The target is a collagen alpha-1(X) chain-like protein from the clam Mercenaria mercenaria, or possibly one domain of it: MQSTSIAATIQFNKTRTPNVAFRAILSKNLGKVTAGKVIVFDQVDLNHGNAYGARHGFFTAPYNGTYLFSMGLGNPAGKPGAFFLRKNGKGIEYAFAGHTTGWNMGGITTVAELSVDDQVWIEGEGYISGAYATARYHTSFSGVLLNAN

The starting design is a 70-residue minibinder: MLTEEEKEDAEFFLKTFKKVAKNAKEEYKKSGDKAEALRYLFNFIEANAPNEIARAEALKIVAELIKEMS

The site is a patch of strands and loops. On the target, Val38, Phe58 and Trp121 offer a hydrophobic surface, with the charged Arg55, Arg86, Lys90, Asp117 and Glu123 around it. The binder meets this patch with the first two of its three helices.

Every structure and binding effect here is a computed estimate, and nothing has been measured. Each step mutates the parent sequence, meaning the best design so far, and is judged against it.

## Step 1: Y40F

Problem: Does binding get better or worse with Y40F?

Solution: Worse, most likely. The binder's Tyr40, on helix 2, rests against target Arg86, Gly89 and Glu123 and hydrogen bonds to that glutamate. Phenylalanine keeps the first two contacts but loses Glu123, which suggests that the hydroxyl's bond matters.

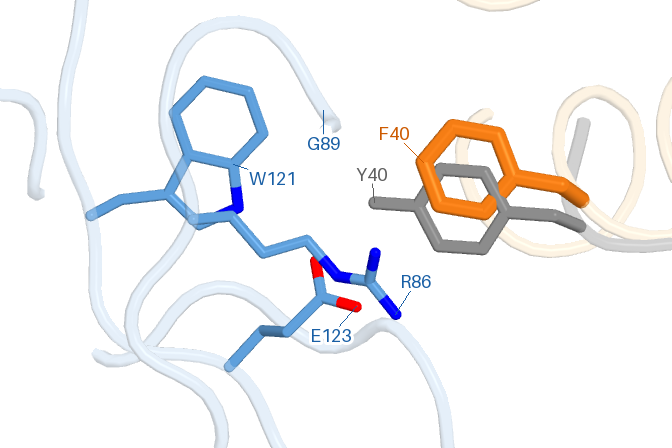
Y40F, with the old side chain in gray, the new one in orange, and target Arg86, Gly89, Trp121 and Glu123 in blue. Dashes in these pictures mark polar contacts in a single prediction; the text goes by what most predictions agree on, which may be fewer bonds.

## Step 2: F44M

Problem: Should we expect F44M to boost binding?

Solution: No, expect a decline. The binder's Phe44, also on helix 2, lies against target Val38 and Trp121, while methionine reaches only Trp121. A flexible chain probably covers this surface less well than a broad ring.

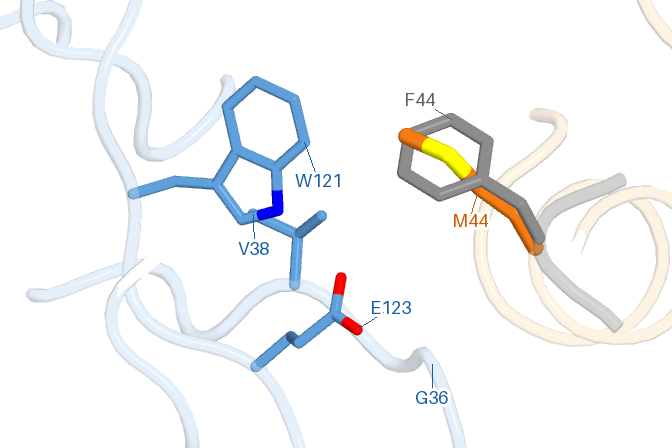
F44M beside target Val38 and Trp121.

## Step 3: F44L

Problem: Would F44L hurt how the binder sticks?

Solution: Yes, it's predicted to hurt. Leucine touches target Gly36 and loses both Val38 and Trp121. Being hydrophobic is apparently not enough here without the ring's reach.

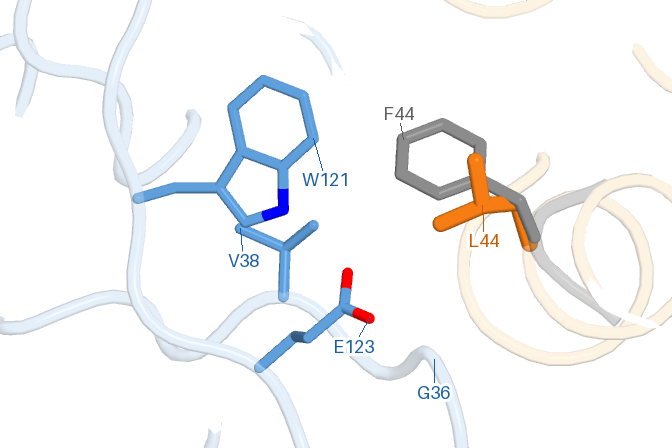
F44L beside target Gly36, Val38 and Trp121.

## Step 4: E36A+R39K

Problem: Is E36A+R39K good or bad for binding?

Solution: Neither, by the prediction. These helix 2 positions make no lasting contact with the target before or after, and the parent sequence stays.

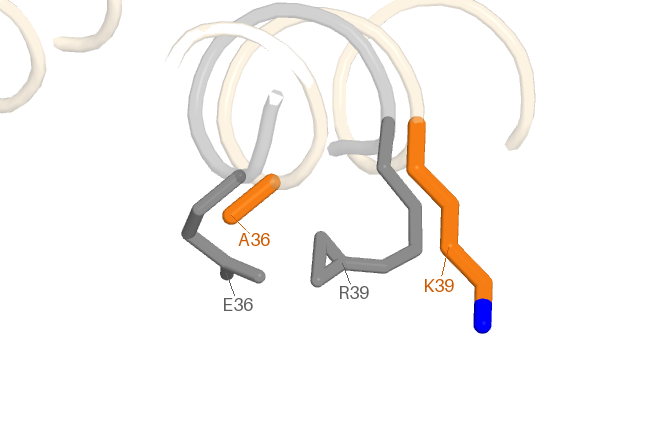
E36A+R39K, with no target residue near enough to show.

## Step 5: E5V+K19I

Problem: Does E5V+K19I retain less affinity than the parent sequence?

Solution: Yes, it is predicted to retain less. On helix 1, the binder's Glu5 forms a salt bridge with target Arg55, which valine only grazes. Binder Lys19 meets target Asn88 and Asp117, while isoleucine keeps just Asn88. Both mutations remove a charge facing polar residues, so either could be responsible.

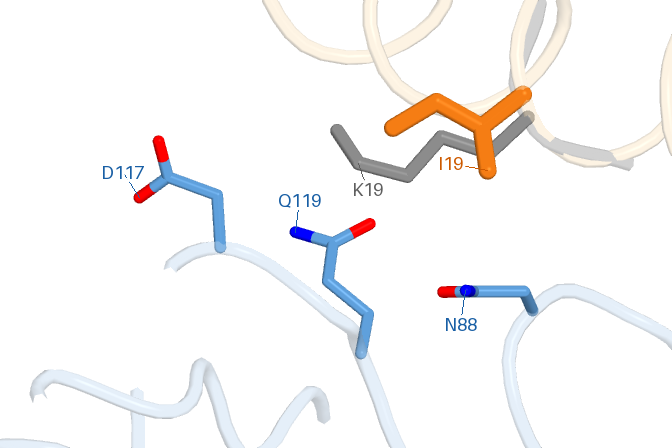
K19I near target Asn88, Asp117 and Gln119.

## Step 6: K19H+Y40D

Problem: Can you tell whether K19H+Y40D makes binding better or worse?

Solution: Most likely worse. The binder's His19 stays engaged, touching target Asn88 and Gln119 and bonding to the Asp117 backbone. Binder Asp40, however, loses all the tyrosine's contacts. A short acid near target Glu123 is the likelier culprit, though the pair doesn't isolate it.

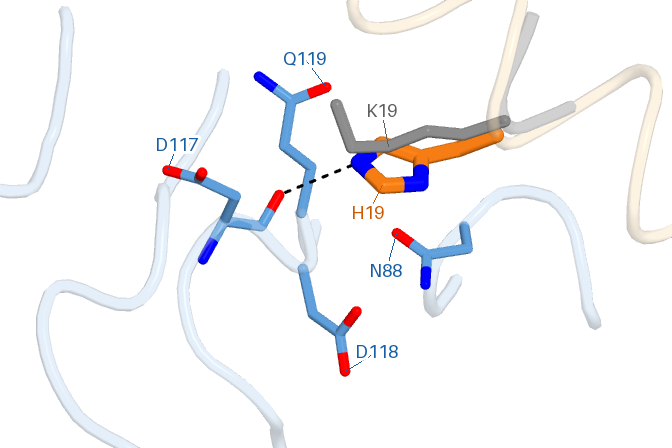
K19H near target Asn88, Asp117, Asp118 and Gln119.

## Step 7: S31T+E68L

Problem: Should we expect a boost from S31T+E68L?

Solution: No, expect no real change. Binder positions 31, on helix 1, and 68, on helix 3, have no stable hold on the target with either side chain. Neither mutation is kept.

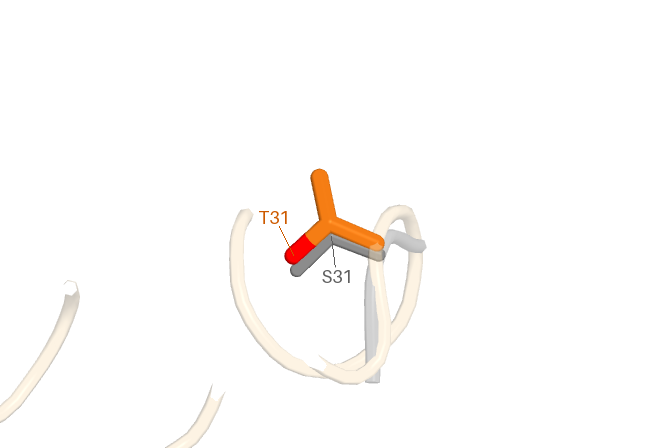
S31T, with no target residue close enough to draw.

## Step 8: T16W+F44I

Problem: Would T16W+F44I weaken the binder's grip?

Solution: No, it likely has no real effect. The binder's Thr16, on helix 1, touches target Phe58 and Trp121 and hydrogen bonds to Gln119. Tryptophan gives up Gln119 but reaches Val38, while binder Ile44 leaves Val38 and Trp121 for target Gly36. The new ring may make up for the lost one, but neither mutation is tested alone. The parent sequence stays.

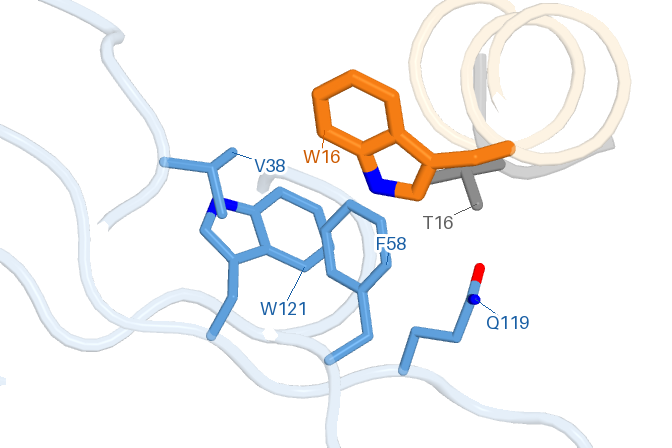
T16W with target Val38, Phe58, Gln119 and Trp121.

## Step 9: D9Y+A47I

Problem: Good or bad for binding: D9Y+A47I?

Solution: Bad, as modelled. The binder's Asp9, on helix 1, has a salt bridge to target Arg55, which tyrosine trades for contact with His56. On helix 2, binder Ile47 touches more of the target loop (Thr34, Gly36 and Lys37) but lacks alanine's backbone hydrogen bond to Lys37. These losses may outweigh the extra packing and new salt bridges elsewhere.

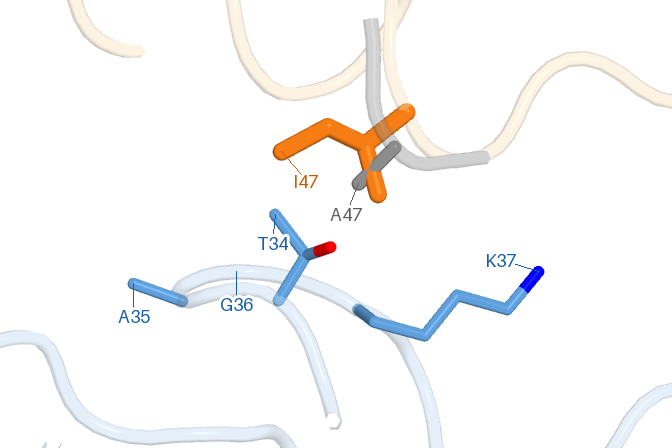
A47I beside target Thr34, Ala35, Gly36 and Lys37.

## Step 10: E27A+K30E

Problem: Does E27A+K30E hold less affinity than the parent sequence?

Solution: No, predicted affinity is about the same. On helix 1, the binder's Glu27 brushes target Lys90, and its Lys30 puts a like charge near that residue. Neither replacement engages the target. Removing the possible repulsion brings no net benefit in this pair, which is dropped.

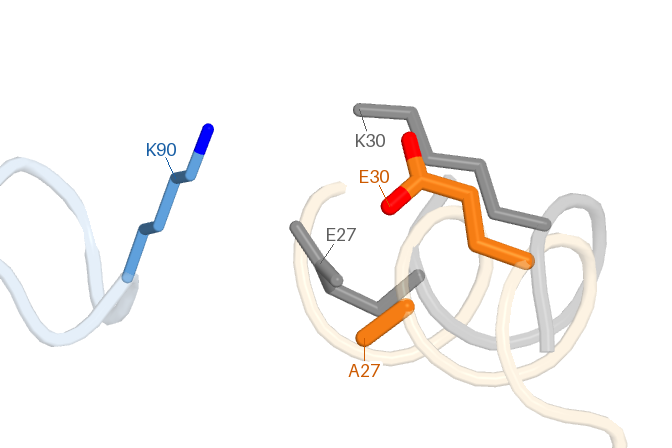
E27A+K30E near target Lys90.

## Step 11: E27D

Problem: Is binding better or worse with E27D?

Solution: Most likely neither. The shorter acid loses a glancing contact with target Lys90 that seems to count for little. The starting design is still the parent sequence.

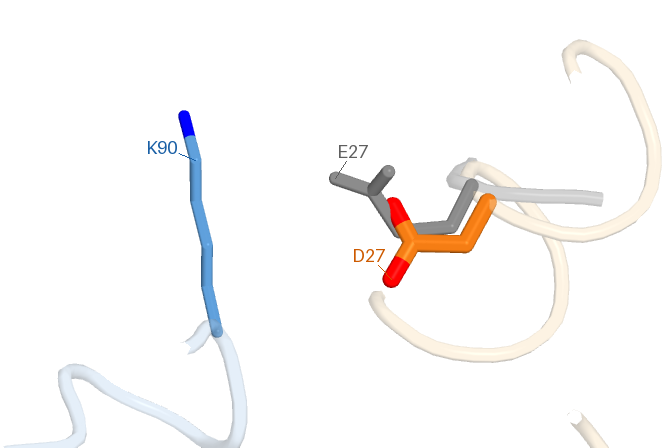
E27D near target Lys90.

## Step 12: Y40R

Problem: Should we expect Y40R to boost binding?

Solution: Yes, a boost is likely. Arginine turns the tyrosine's hydrogen bond with target Glu123 into a salt bridge and also bonds to the backbone of target Gly89. That apparently outweighs the like charge of target Arg86 nearby. Phenylalanine and aspartate both miss Glu123, so a long hydrogen bond donor seems to suit this spot. Y40R joins the parent sequence.

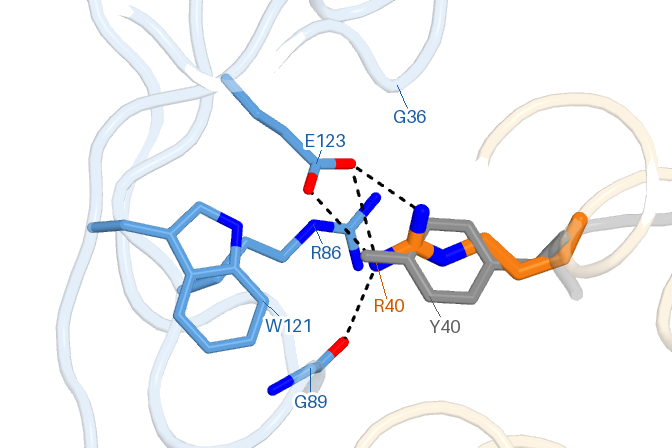
Y40R among target Arg86, Gly89, Trp121 and Glu123.

## Step 13: D9L+A47E

Problem: Would D9L+A47E hurt binding?

Solution: Yes, it's predicted to hurt a great deal. The binder's Leu9 touches target Arg55 and His56 but cannot keep aspartate's salt bridge. Binder Glu47 retains the backbone bond to target Lys37 and adds a hydrogen bond to Thr34. The lost bridge may contribute, but with others forming elsewhere, the contacts don't explain so large a drop.

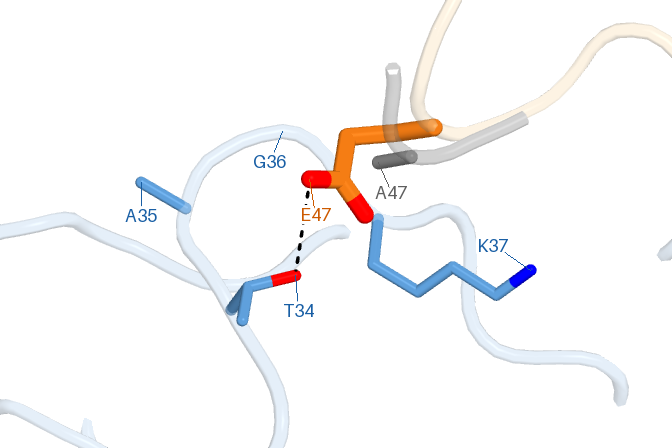
A47E beside target Thr34, Ala35, Gly36 and Lys37.

## Step 14: D9R

Problem: Is D9R good or bad for binding?

Solution: The prediction says bad. Arginine loses the aspartate's contacts with target Arg55 and His56, and binder Glu5 also stops packing against Arg55. All three replacements at position 9 break the same salt bridge, which points to a preference for an acid.

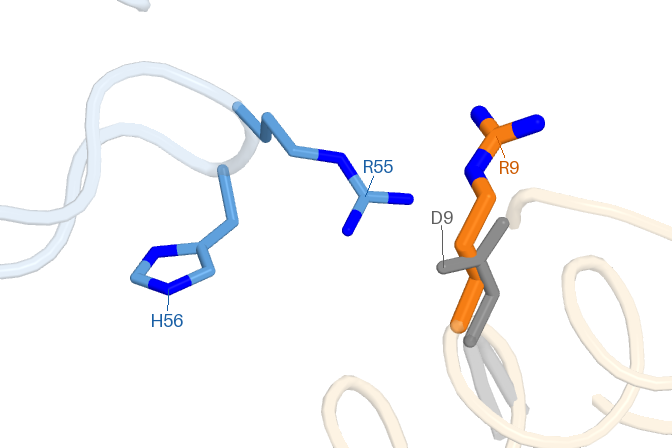
D9R near target Arg55 and His56.

## Step 15: F12Y+F44L

Problem: Does F12Y+F44L retain less affinity than the parent sequence?

Solution: Yes, far less is predicted. In the parent sequence, Phe12 on helix 1 covers target His56 and Phe58, while Phe44 covers target Val38 and Trp121. The variant cannot be placed reliably on the target, so there are no new contacts to read. F44L already fares worse alone in step 3, and the share due to F12Y is unknown.

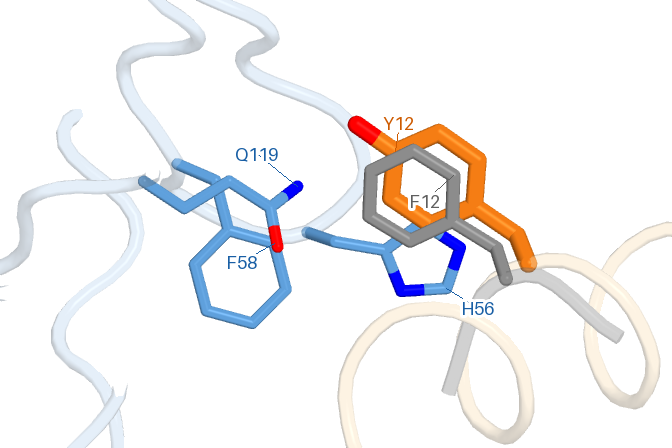
F12Y with target His56, Phe58 and Gln119.

## Step 16: K19I

Problem: Does binding get better or worse with K19I alone?

Solution: Worse, most likely. The binder's Lys19 now lies along target Asn88 and Gln119 and hydrogen bonds to the Asp117 backbone. Isoleucine keeps only Asn88, probably because it is shorter and its side chain cannot donate a hydrogen bond.

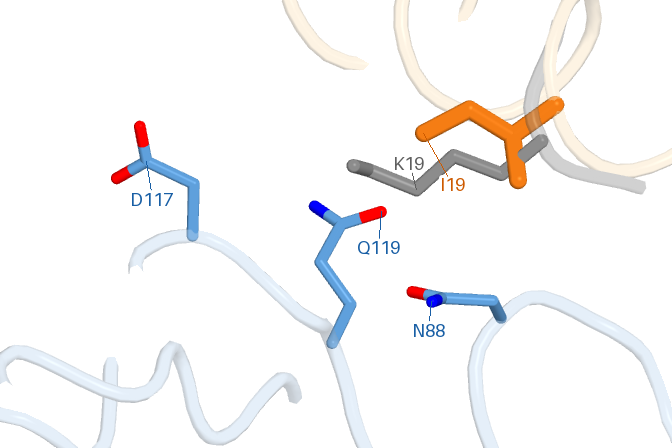
K19I beside target Asn88, Asp117 and Gln119.

## Step 17: N23S+N43D

Problem: Should we expect N23S+N43D to strengthen binding?

Solution: Yes, a gain is likely. On helix 1, the binder's Asn23 touches target Gly89 and Lys90, while the smaller serine touches only Gly89. On helix 2, binder Asp43 settles against target Ala35, which asparagine only skims. These small shifts don't clearly explain the gain, and neither mutation can take the credit alone. Both are kept.

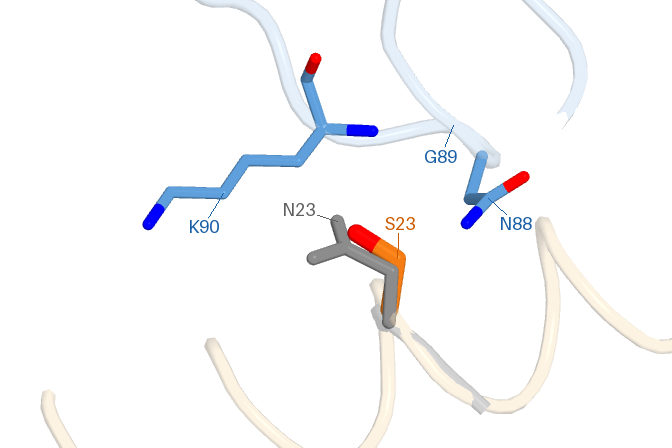
N23S near target Asn88, Gly89 and Lys90.

## What this target wants

The best design carries N23S+Y40R+N43D. Its interface is modelled with confidence, and it is predicted to bind far better than the start.

Its sequence is: MLTEEEKEDAEFFLKTFKKVAKSAKEEYKKSGDKAEALRRLFDFIEANAPNEIARAEALKIVAELIKEMS

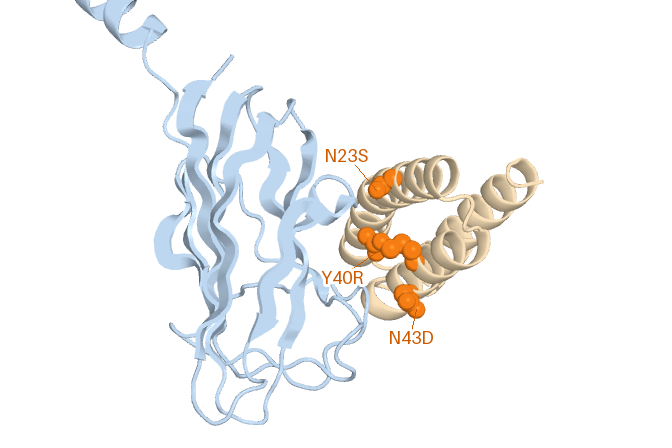
The final complex, with the target in pale blue, the binder in pale orange and the mutated side chains as orange spheres.

The predictions favor aromatic cover for the target's hydrophobic patch, with binder Phe44 on target Val38 and Trp121, and binder Phe12 on target His56 and Phe58. The binder's Thr16 and Val20 add to the packing on Trp121.

Around that patch, they favor matched polar partners. The binder's acids at positions 5 and 9 pair with target Arg55, its Lys19 bonds to the backbone of target Asp117, and its Arg40 pairs with target Glu123. Binder Ala47 and Asn48 hydrogen bond to the target stretch from Gly36 to Val38, and binder Ser23 and Asp43 are favored as a pair.

The predictions argue against removing the ring at binder position 44 with nothing to compensate, giving up the acid at 9, or putting a nonpolar side chain at 19 or 40. The mutations tried at the fringe of the interface or beyond it, at 27, 30, 31, 36, 39 and 68, are expected to make little difference.